User: The target is the polymerase beta nucleotidyltransferase domain-containing protein.

Target sequence: MKDDLRREIESALREENFTLVKIILFGSRARGNHTSESDWDILIVVKEQLSPVKKRDIWLKIYRALHRKFPGNSFDIIIKSEQEFESEKSVVNTISSEAMKEGILL

Starting minibinder: DELDRLLRRKLRKFKRYLRRYNGGDAEAIEAFDDDNFTLEDVAVSNFYDVVYKISESYFYDRFVDNFAFFLEYLLEEEAQ

This is the structural model for those sequences.
Amino acid sequence: MKDDLRREIESALREENFTLVKIILFGSRARGNHTSESDWDILIVVKEQLSPVKKRDIWLKIYRALHRKFPGNSFDIIIKSEQEFESEKSVVNTISSEAMKEGILL
Amino acid sequence: DELDRLLRRKLRKFKRYLRRYNGGDAEAIEAFDDDNFTLEDVAVSNFYDVVYKISESYFYDRFVDNFAFFLEYLLEEEAQ
């Protein structure tokens, strides 16, 4: 499942000319205390800076691809530029720092 | 039915975080009926009144914006 998630996300990003930097699974599935009904909490880091409109558009494309491929799964997808990720990963109470603490690279 | 199930999951998670981290306006949170909420309610409900009261925090980006994008996805799928 994890390898398939990476492939779908990378494919969607490539179609839109975004450069994938990393994908981090975090939350209960990364901690190992999840159920089969737990969300997939996924942080996607791309090289390019993202306007709000571009973030929305690529978010929808990725979610559509994942839902189509993996029906019955719930995804919580967060997309950040590399610049955002690097500036936030050392700041307490950010998504990026949470992913750094407990995340698993996909 | 799958989309409805996913919506209900997202709503329950969203309300759980609202209660835990915002302390939220209890009246507004209880008006948000996650068991009977439909996609049609997005257009006519006080959903955005609840969202507007969420204070800025790391949870704003995680739940408010991504939930709004998820609702857009559901509306597009239902229109097809």

Advisor: Every structure and effect on binding here comes from a computational prediction, not a measurement.

User: For binding, is the binder variant with Glu2Phe, Lys13Ala and Glu72Lys an upgrade or a downgrade?

Advisor: A large predicted downgrade, with no reliable binding arrangement. In the starting design, binder Lys13 forms salt bridges with target Asp39, Asp41 and Asp76, which alanine cannot do. Binder Glu72 pairs with target Arg56, which would probably repel a lysine.

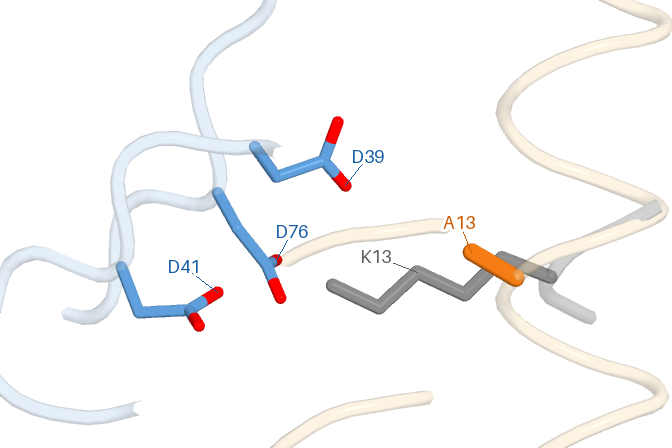
Lys13Ala near target Asp39, Asp41 and Asp76, with the old side chain gray, the new one orange and target residues blue. In every panel, a dashed line is a polar contact in that particular model; the discussion ignores those that don't recur across predictions.

User: I'm worried Lys13Asp, Phe69Leu, Glu76Arg and Glu77Gln might wreck binding. Should I be?

Advisor: Yes, binding is predicted to worsen sharply, leaving the binder's placement uncertain. Two charge reversals plausibly contribute: binder Asp13 would face the target's aspartates, and binder Arg76 would face target Arg64, formerly a salt-bridge partner. Leucine also removes the ring lying against target Arg56 and Trp59.

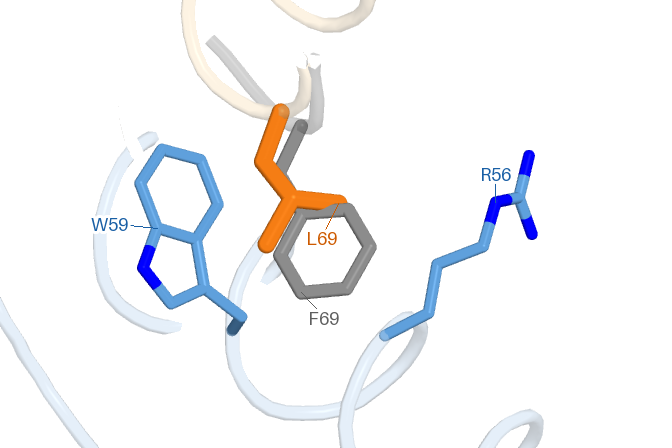
Phe69Leu beside target Arg56 and Trp59.

User: Is binding preserved with Glu2Lys, Arg5Met and Tyr73Asn?

Advisor: No, predicted binding is greatly reduced, and no dependable complex emerges. Binder Tyr73 rests against target Tyr63, Arg64 and His67, a surface that small, polar asparagine would cover poorly. That seems the likeliest cause, since the other two positions make little contact.

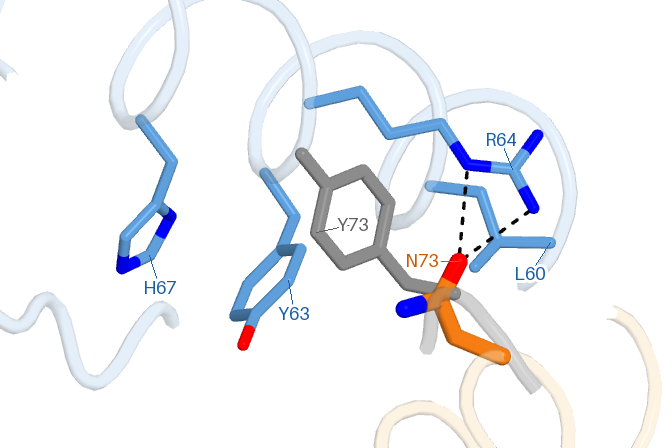
Tyr73Asn with target Leu60, Tyr63, Arg64 and His67.

User: Determine whether binding rises after Phe32Tyr, Glu72Ile and Tyr73Phe.

Advisor: It rises in the prediction, making this the current lead. Binder Ile72 gives up the salt bridge to target Arg56 but still touches it and adds a hydrophobic contact with target Leu60. Binder Phe73 keeps tyrosine's three partners, suggesting the hydroxyl is dispensable, while Tyr32 has no lasting contact. The step does not isolate any one substitution.

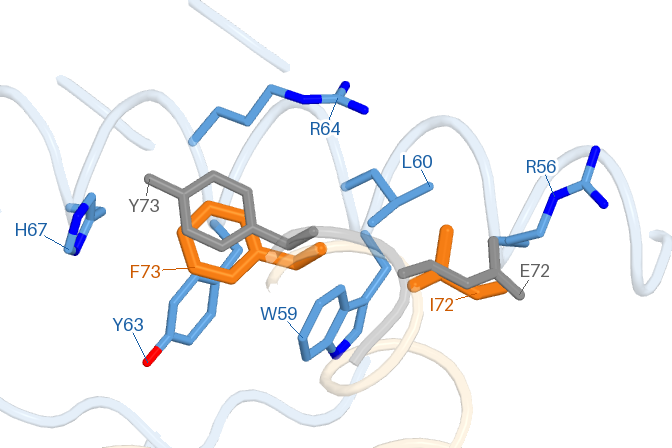
Tyr73Phe and Glu72Ile with target Arg56, Trp59, Leu60, Tyr63, Arg64 and His67.

User: Are Leu6Ser, Arg20His and Asp61Val together an upgrade or a downgrade?

Advisor: A steep downgrade in modelled binding. Binder Ser6 gains a hydrogen bond to target Ser74, but position 61 loses touch with target Ile95, and binder Lys13 loses its bridge to target Asp39. Binder Arg62 now pairs with target Glu88 while approaching the positive target Lys80. These scattered changes suggest a less favorable seating.

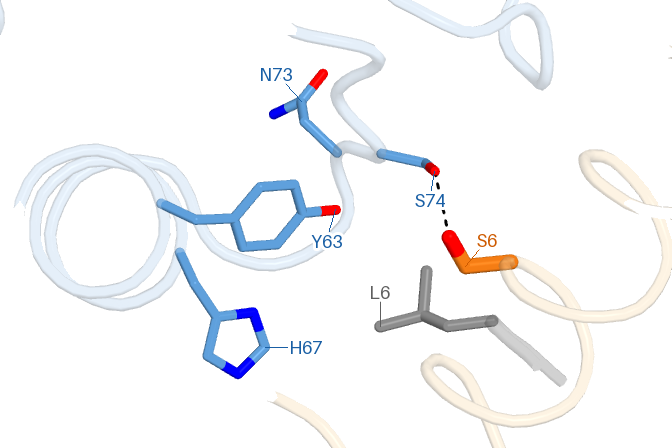
Leu6Ser near target Tyr63, His67, Asn73 and Ser74.

User: Should I worry about Glu2Asp, Tyr21Glu, Phe70Tyr and Phe73Ala?

Advisor: Yes, binding is expected to weaken severely, and the complex becomes uncertain. Alanine removes the binder's ring from target Tyr63, Arg64 and His67, probably leaving that patch uncovered. Binder Tyr70 also adds a hydroxyl where phenylalanine meets target Trp59 and Tyr63.

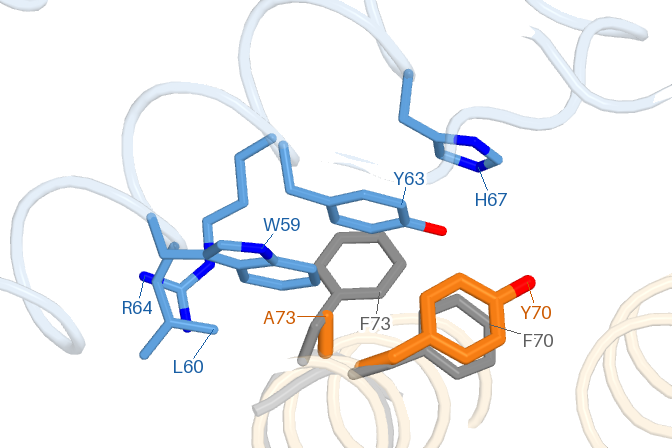
Phe73Ala and Phe70Tyr with target Trp59, Leu60, Tyr63, Arg64 and His67.

User: Does binding survive Arg9Tyr, Tyr21His, Arg62Trp and Phe70Met?

Advisor: No, it is predicted to drop heavily, with no trustworthy fit. Binder Arg9 holds target Glu37 through a salt bridge and a backbone hydrogen bond, and tyrosine lacks the charge for that bridge. Binder Arg62 has no persistent contact in the current lead, though bulky tryptophan might be hard to accommodate there.

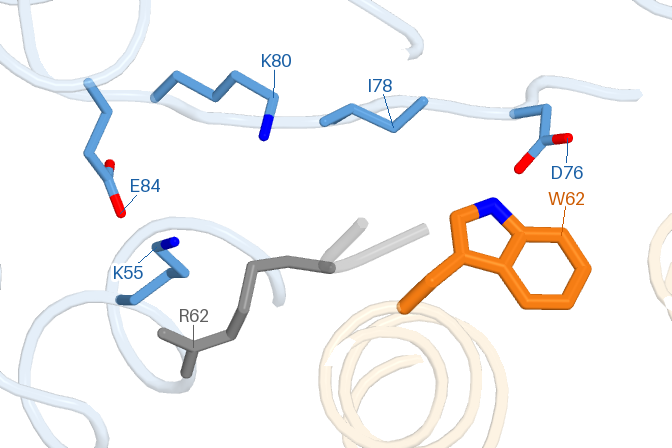
Arg62Trp, laid onto the earlier design's pose, near target Lys55, Asp76, Ile78, Lys80 and Glu84.

User: Determine whether binding rises after Glu2Arg, Asn46Asp, Arg62Asp and Phe70Thr.

Advisor: Yes, computed binding rises, and all four carry forward. Binder Asp62 forms a salt bridge with target Lys80 and touches Ile78 and Ile95, although the target's negative Glu88 is close. Binder Arg2 hydrogen-bonds to the backbone of target Pro71, and binder Lys10 gains a bridge to target Asp39. These gains may outweigh thinner contact with target Trp59, which binder Thr70 only grazes and binder Asn66 no longer reaches.

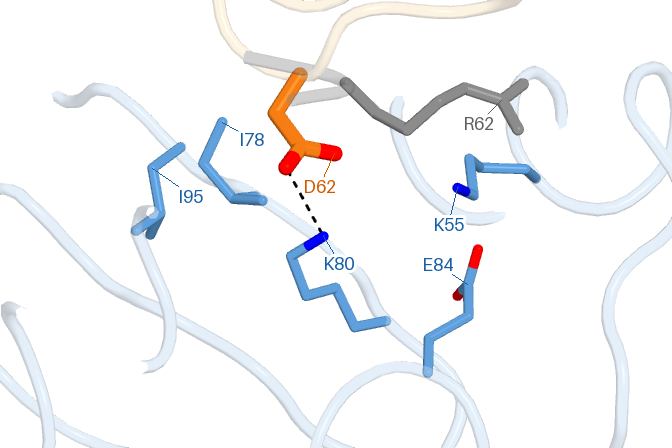
Arg62Asp among target Lys55, Ile78, Lys80, Glu84 and Ile95.

User: Upgrade or downgrade for Lys10Leu, Tyr60Val and Asp62Gln?

Advisor: A major predicted downgrade, without a convincing bound structure. Binder Lys10 bridges target Asp39 and Asp76 and hydrogen-bonds to Ser74 and the Phe75 backbone, none of which a leucine side chain can do. Binder Gln62 lacks the charge to pair with target Lys80, and Val60 shrinks a side chain that meets target Pro52.

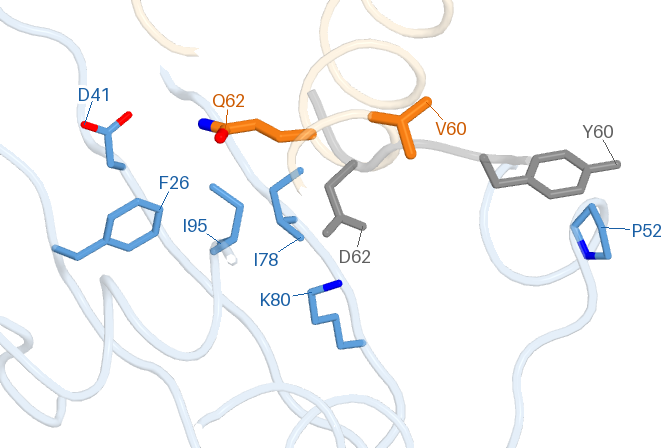
Asp62Gln and Tyr60Val with target Phe26, Asp41, Pro52, Ile78, Lys80 and Ile95.

User: I'm worried Ser57Lys and Asp65Gln might wreck binding. Should I be?

Advisor: No, they should enhance it according to the prediction, and this becomes the current lead. Neither position touches the target consistently before or after, so the contacts do not explain the gain.

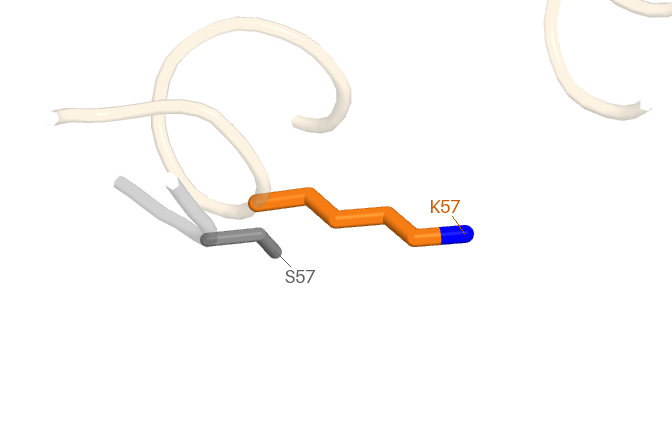
Ser57Lys, with no target residue close enough to draw.

User: Is binding preserved with Lys10Arg, Phe63Leu and Ile72Phe?

Advisor: No, modelled binding is much reduced. Binder Arg10 keeps lysine's partners, and Phe72 still meets target Leu60. Binder Leu63 loses target Phe26, while binder Asp62 leaves target Ile95 and gains a bridge to target Lys55. The larger side chains at 10 and 72 may shift the fit, but the contacts identify no clear cause.

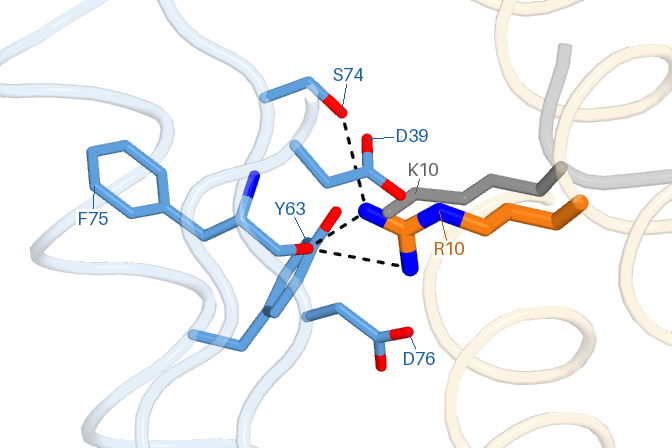
Lys10Arg with target Asp39, Tyr63, Ser74, Phe75 and Asp76.

User: Determine whether binding rises after Lys10His, Asp62Tyr, Phe69Ile and Ile72Tyr.

Advisor: No, it falls steeply in the prediction, and the binder finds no credible position. Histidine is shorter than lysine and mostly neutral, so it probably cannot hold target Asp39 and Asp76. Binder Tyr62 forfeits the charge pairing with target Lys80, and Ile69 removes the ring beside target Trp59.

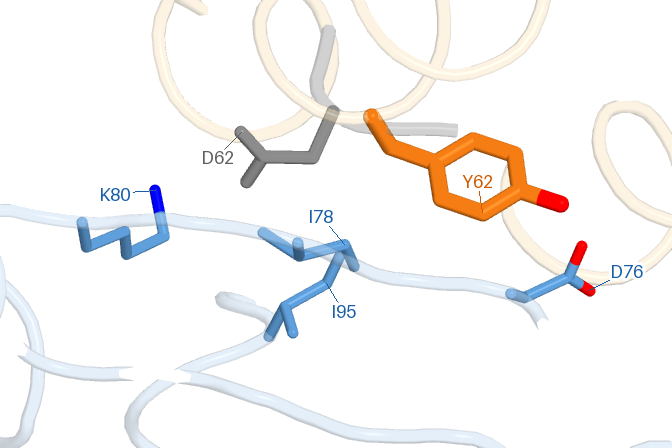
Asp62Tyr near target Asp76, Ile78, Lys80 and Ile95.

User: Is the Asp25Glu, Asn36Thr and Phe63Arg variant an upgrade or a downgrade?

Advisor: A predicted upgrade, which becomes the current lead. Binder Arg63 keeps contact with target Ile95 but loses Phe26, and the other two positions form no stable contacts. No new interaction accounts for the gain. It does suggest that losing target Phe26 is not enough to explain the earlier drop with Phe63Leu.

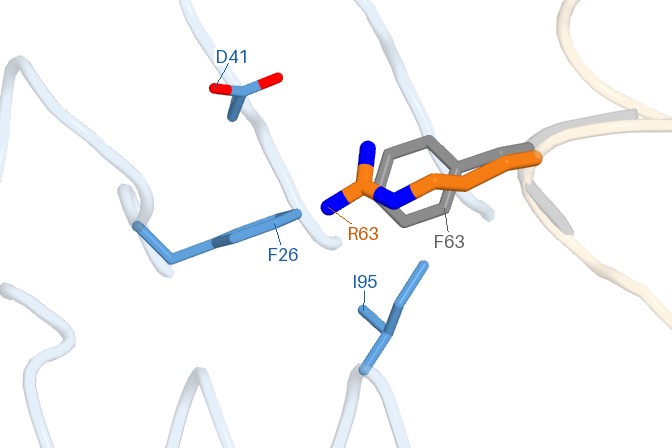
Phe63Arg with target Phe26, Asp41 and Ile95.

User: Might Leu6Phe, Phe69His and Thr70Val wreck binding?

Advisor: Yes, predicted binding worsens greatly. Binder Phe6 settles against target Gly72 and Ser74, and Val70 against target Trp59 and Tyr63. However, binder Arg9 loses its hydrogen bond to target Ser74, and binder Ile72 leaves target Leu60. Binder His69 still meets target Arg56 and Trp59, but its smaller, more polar ring may suit them less well.

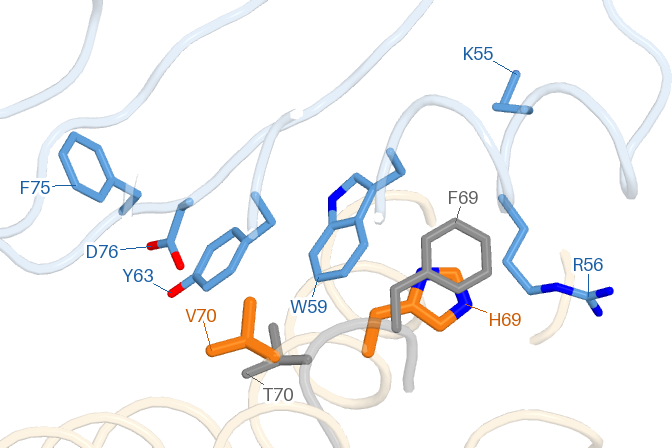
Phe69His and Thr70Val with target Lys55, Arg56, Trp59, Tyr63, Phe75 and Asp76.

User: Is binding preserved with Asn22His, Gly23Pro, Asn66Met and Ala68Tyr?

Advisor: Preserved and improved, by prediction, so this is now the current lead. Binder Met66 gives up asparagine's hydrogen bonds to target Asp76 and the Ile77 backbone while staying against Asp76 and Ile78. Its flexible, nonpolar chain may suit that isoleucine. The other three make no regular target contact but could contribute through the binder's fold.

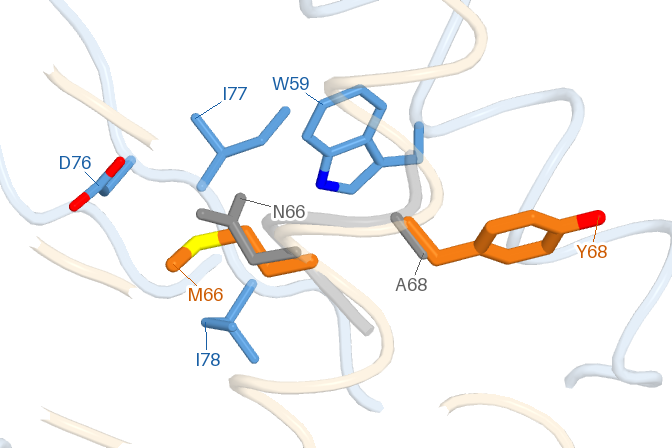
Asn66Met and Ala68Tyr with target Trp59, Asp76, Ile77 and Ile78.

User: Determine whether binding rises after Ala31Ser, Phe69Tyr and Thr70Val.

Advisor: No, computed binding stays about flat, so the current lead is kept. Binder Tyr69 retains target Arg56 and Trp59, and Val70 sits more fully against Trp59, while binder Gln80 loses a hydrogen bond to target Arg68. Valine seems tolerable here, which points toward Leu6Phe or Phe69His as the cause of the earlier decline.

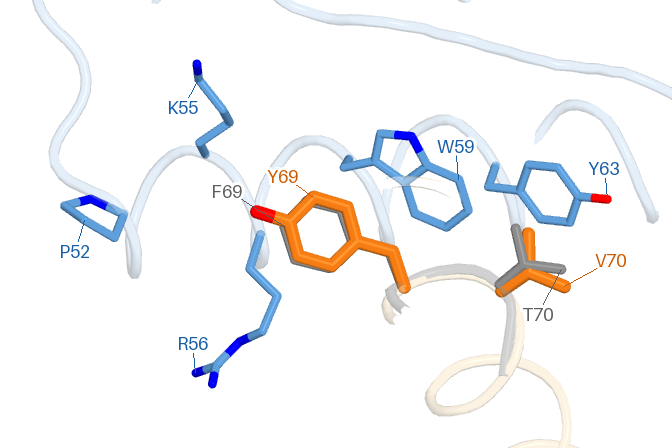
Phe69Tyr and Thr70Val with target Pro52, Lys55, Arg56, Trp59 and Tyr63.

User: Upgrade or downgrade for Arg2Glu, Lys13Arg and Phe73Ile?

Advisor: A large downgrade in expected binding. Binder Glu2 loses target Pro71, and Ile73 trades target His67 for Leu60. Binder Arg9 also leaves target Ser74, and binder Ile72 leaves target Leu60. Binder Arg13 adds a bridge to target Asp41, but this and other new contacts apparently cannot offset the losses.

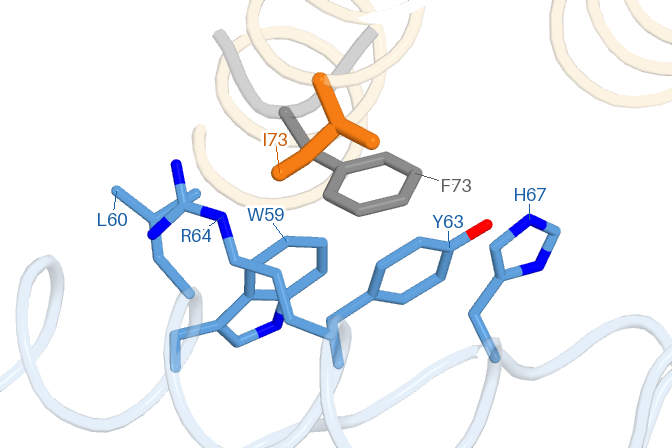
Phe73Ile with target Trp59, Leu60, Tyr63, Arg64 and His67.

User: Should I be worried about Lys13Tyr and Phe69Gln?

Advisor: Yes, binding is predicted to be far weaker. Binder Tyr13 loses both of lysine's salt bridges, to target Asp39 and Asp76. Binder Gln69 still touches target Arg56 and Trp59 but offers no aromatic face. Either change could be responsible.

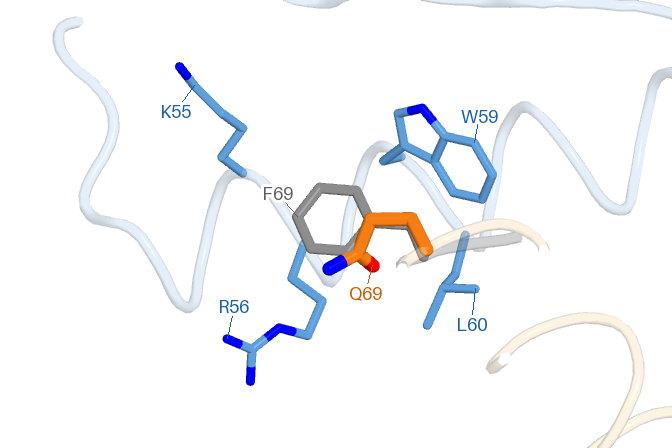
Phe69Gln near target Lys55, Arg56, Trp59 and Leu60.

User: Which design comes out best overall, and what does this target want?

Advisor: The best is the lead that gained Asn22His, Gly23Pro, Asn66Met and Ala68Tyr. Its modelled interface is confident, and its predicted binding is far better than the starting design's.

Final sequence: DRLDRLLRRKLRKFKRYLRRYHPGEAEAIEAYDDDTFTLEDVAVSDFYDVVYKISEKYFYDDRVQMFYFTLIFLLEEEAQ

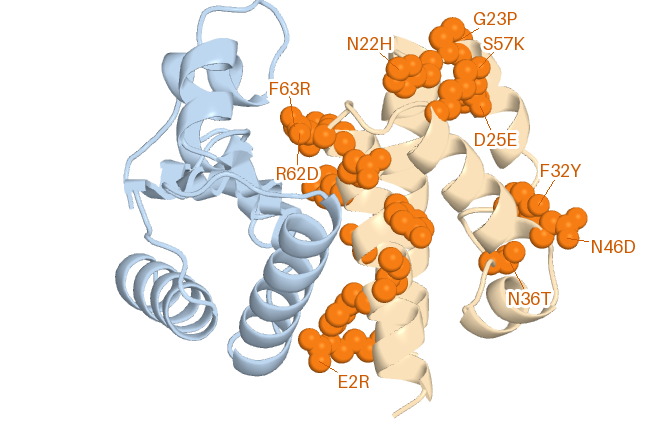
The final complex, with the target pale blue, the binder pale orange and side chains that differ from the start as orange spheres.

The predictions favor positive side chains on the binder's first helix, with Arg9, Lys10 and Lys13 engaging the target's acidic patch around Glu37, Asp39 and Asp76. Binder Arg2 adds a contact with target Pro71.

On the binder's last helix, they favor phenylalanine or tyrosine at 69 against target Arg56 and Trp59, and phenylalanine at 73 against target Tyr63, Arg64 and His67. Binder Ile72 covers target Leu60, Met66 meets target Ile78, and Arg63 meets target Ile95. Acidic binder residues at 62, 76 and 77 pair with target Lys80, Arg64 and Arg68, respectively.

The predictions disfavor replacing binder Lys10 or Lys13, putting smaller or nonaromatic side chains at 69 or 73, removing the acid at 62, and placing a ring or lysine at 72. Because substitutions always come in groups, each of these preferences is an inference.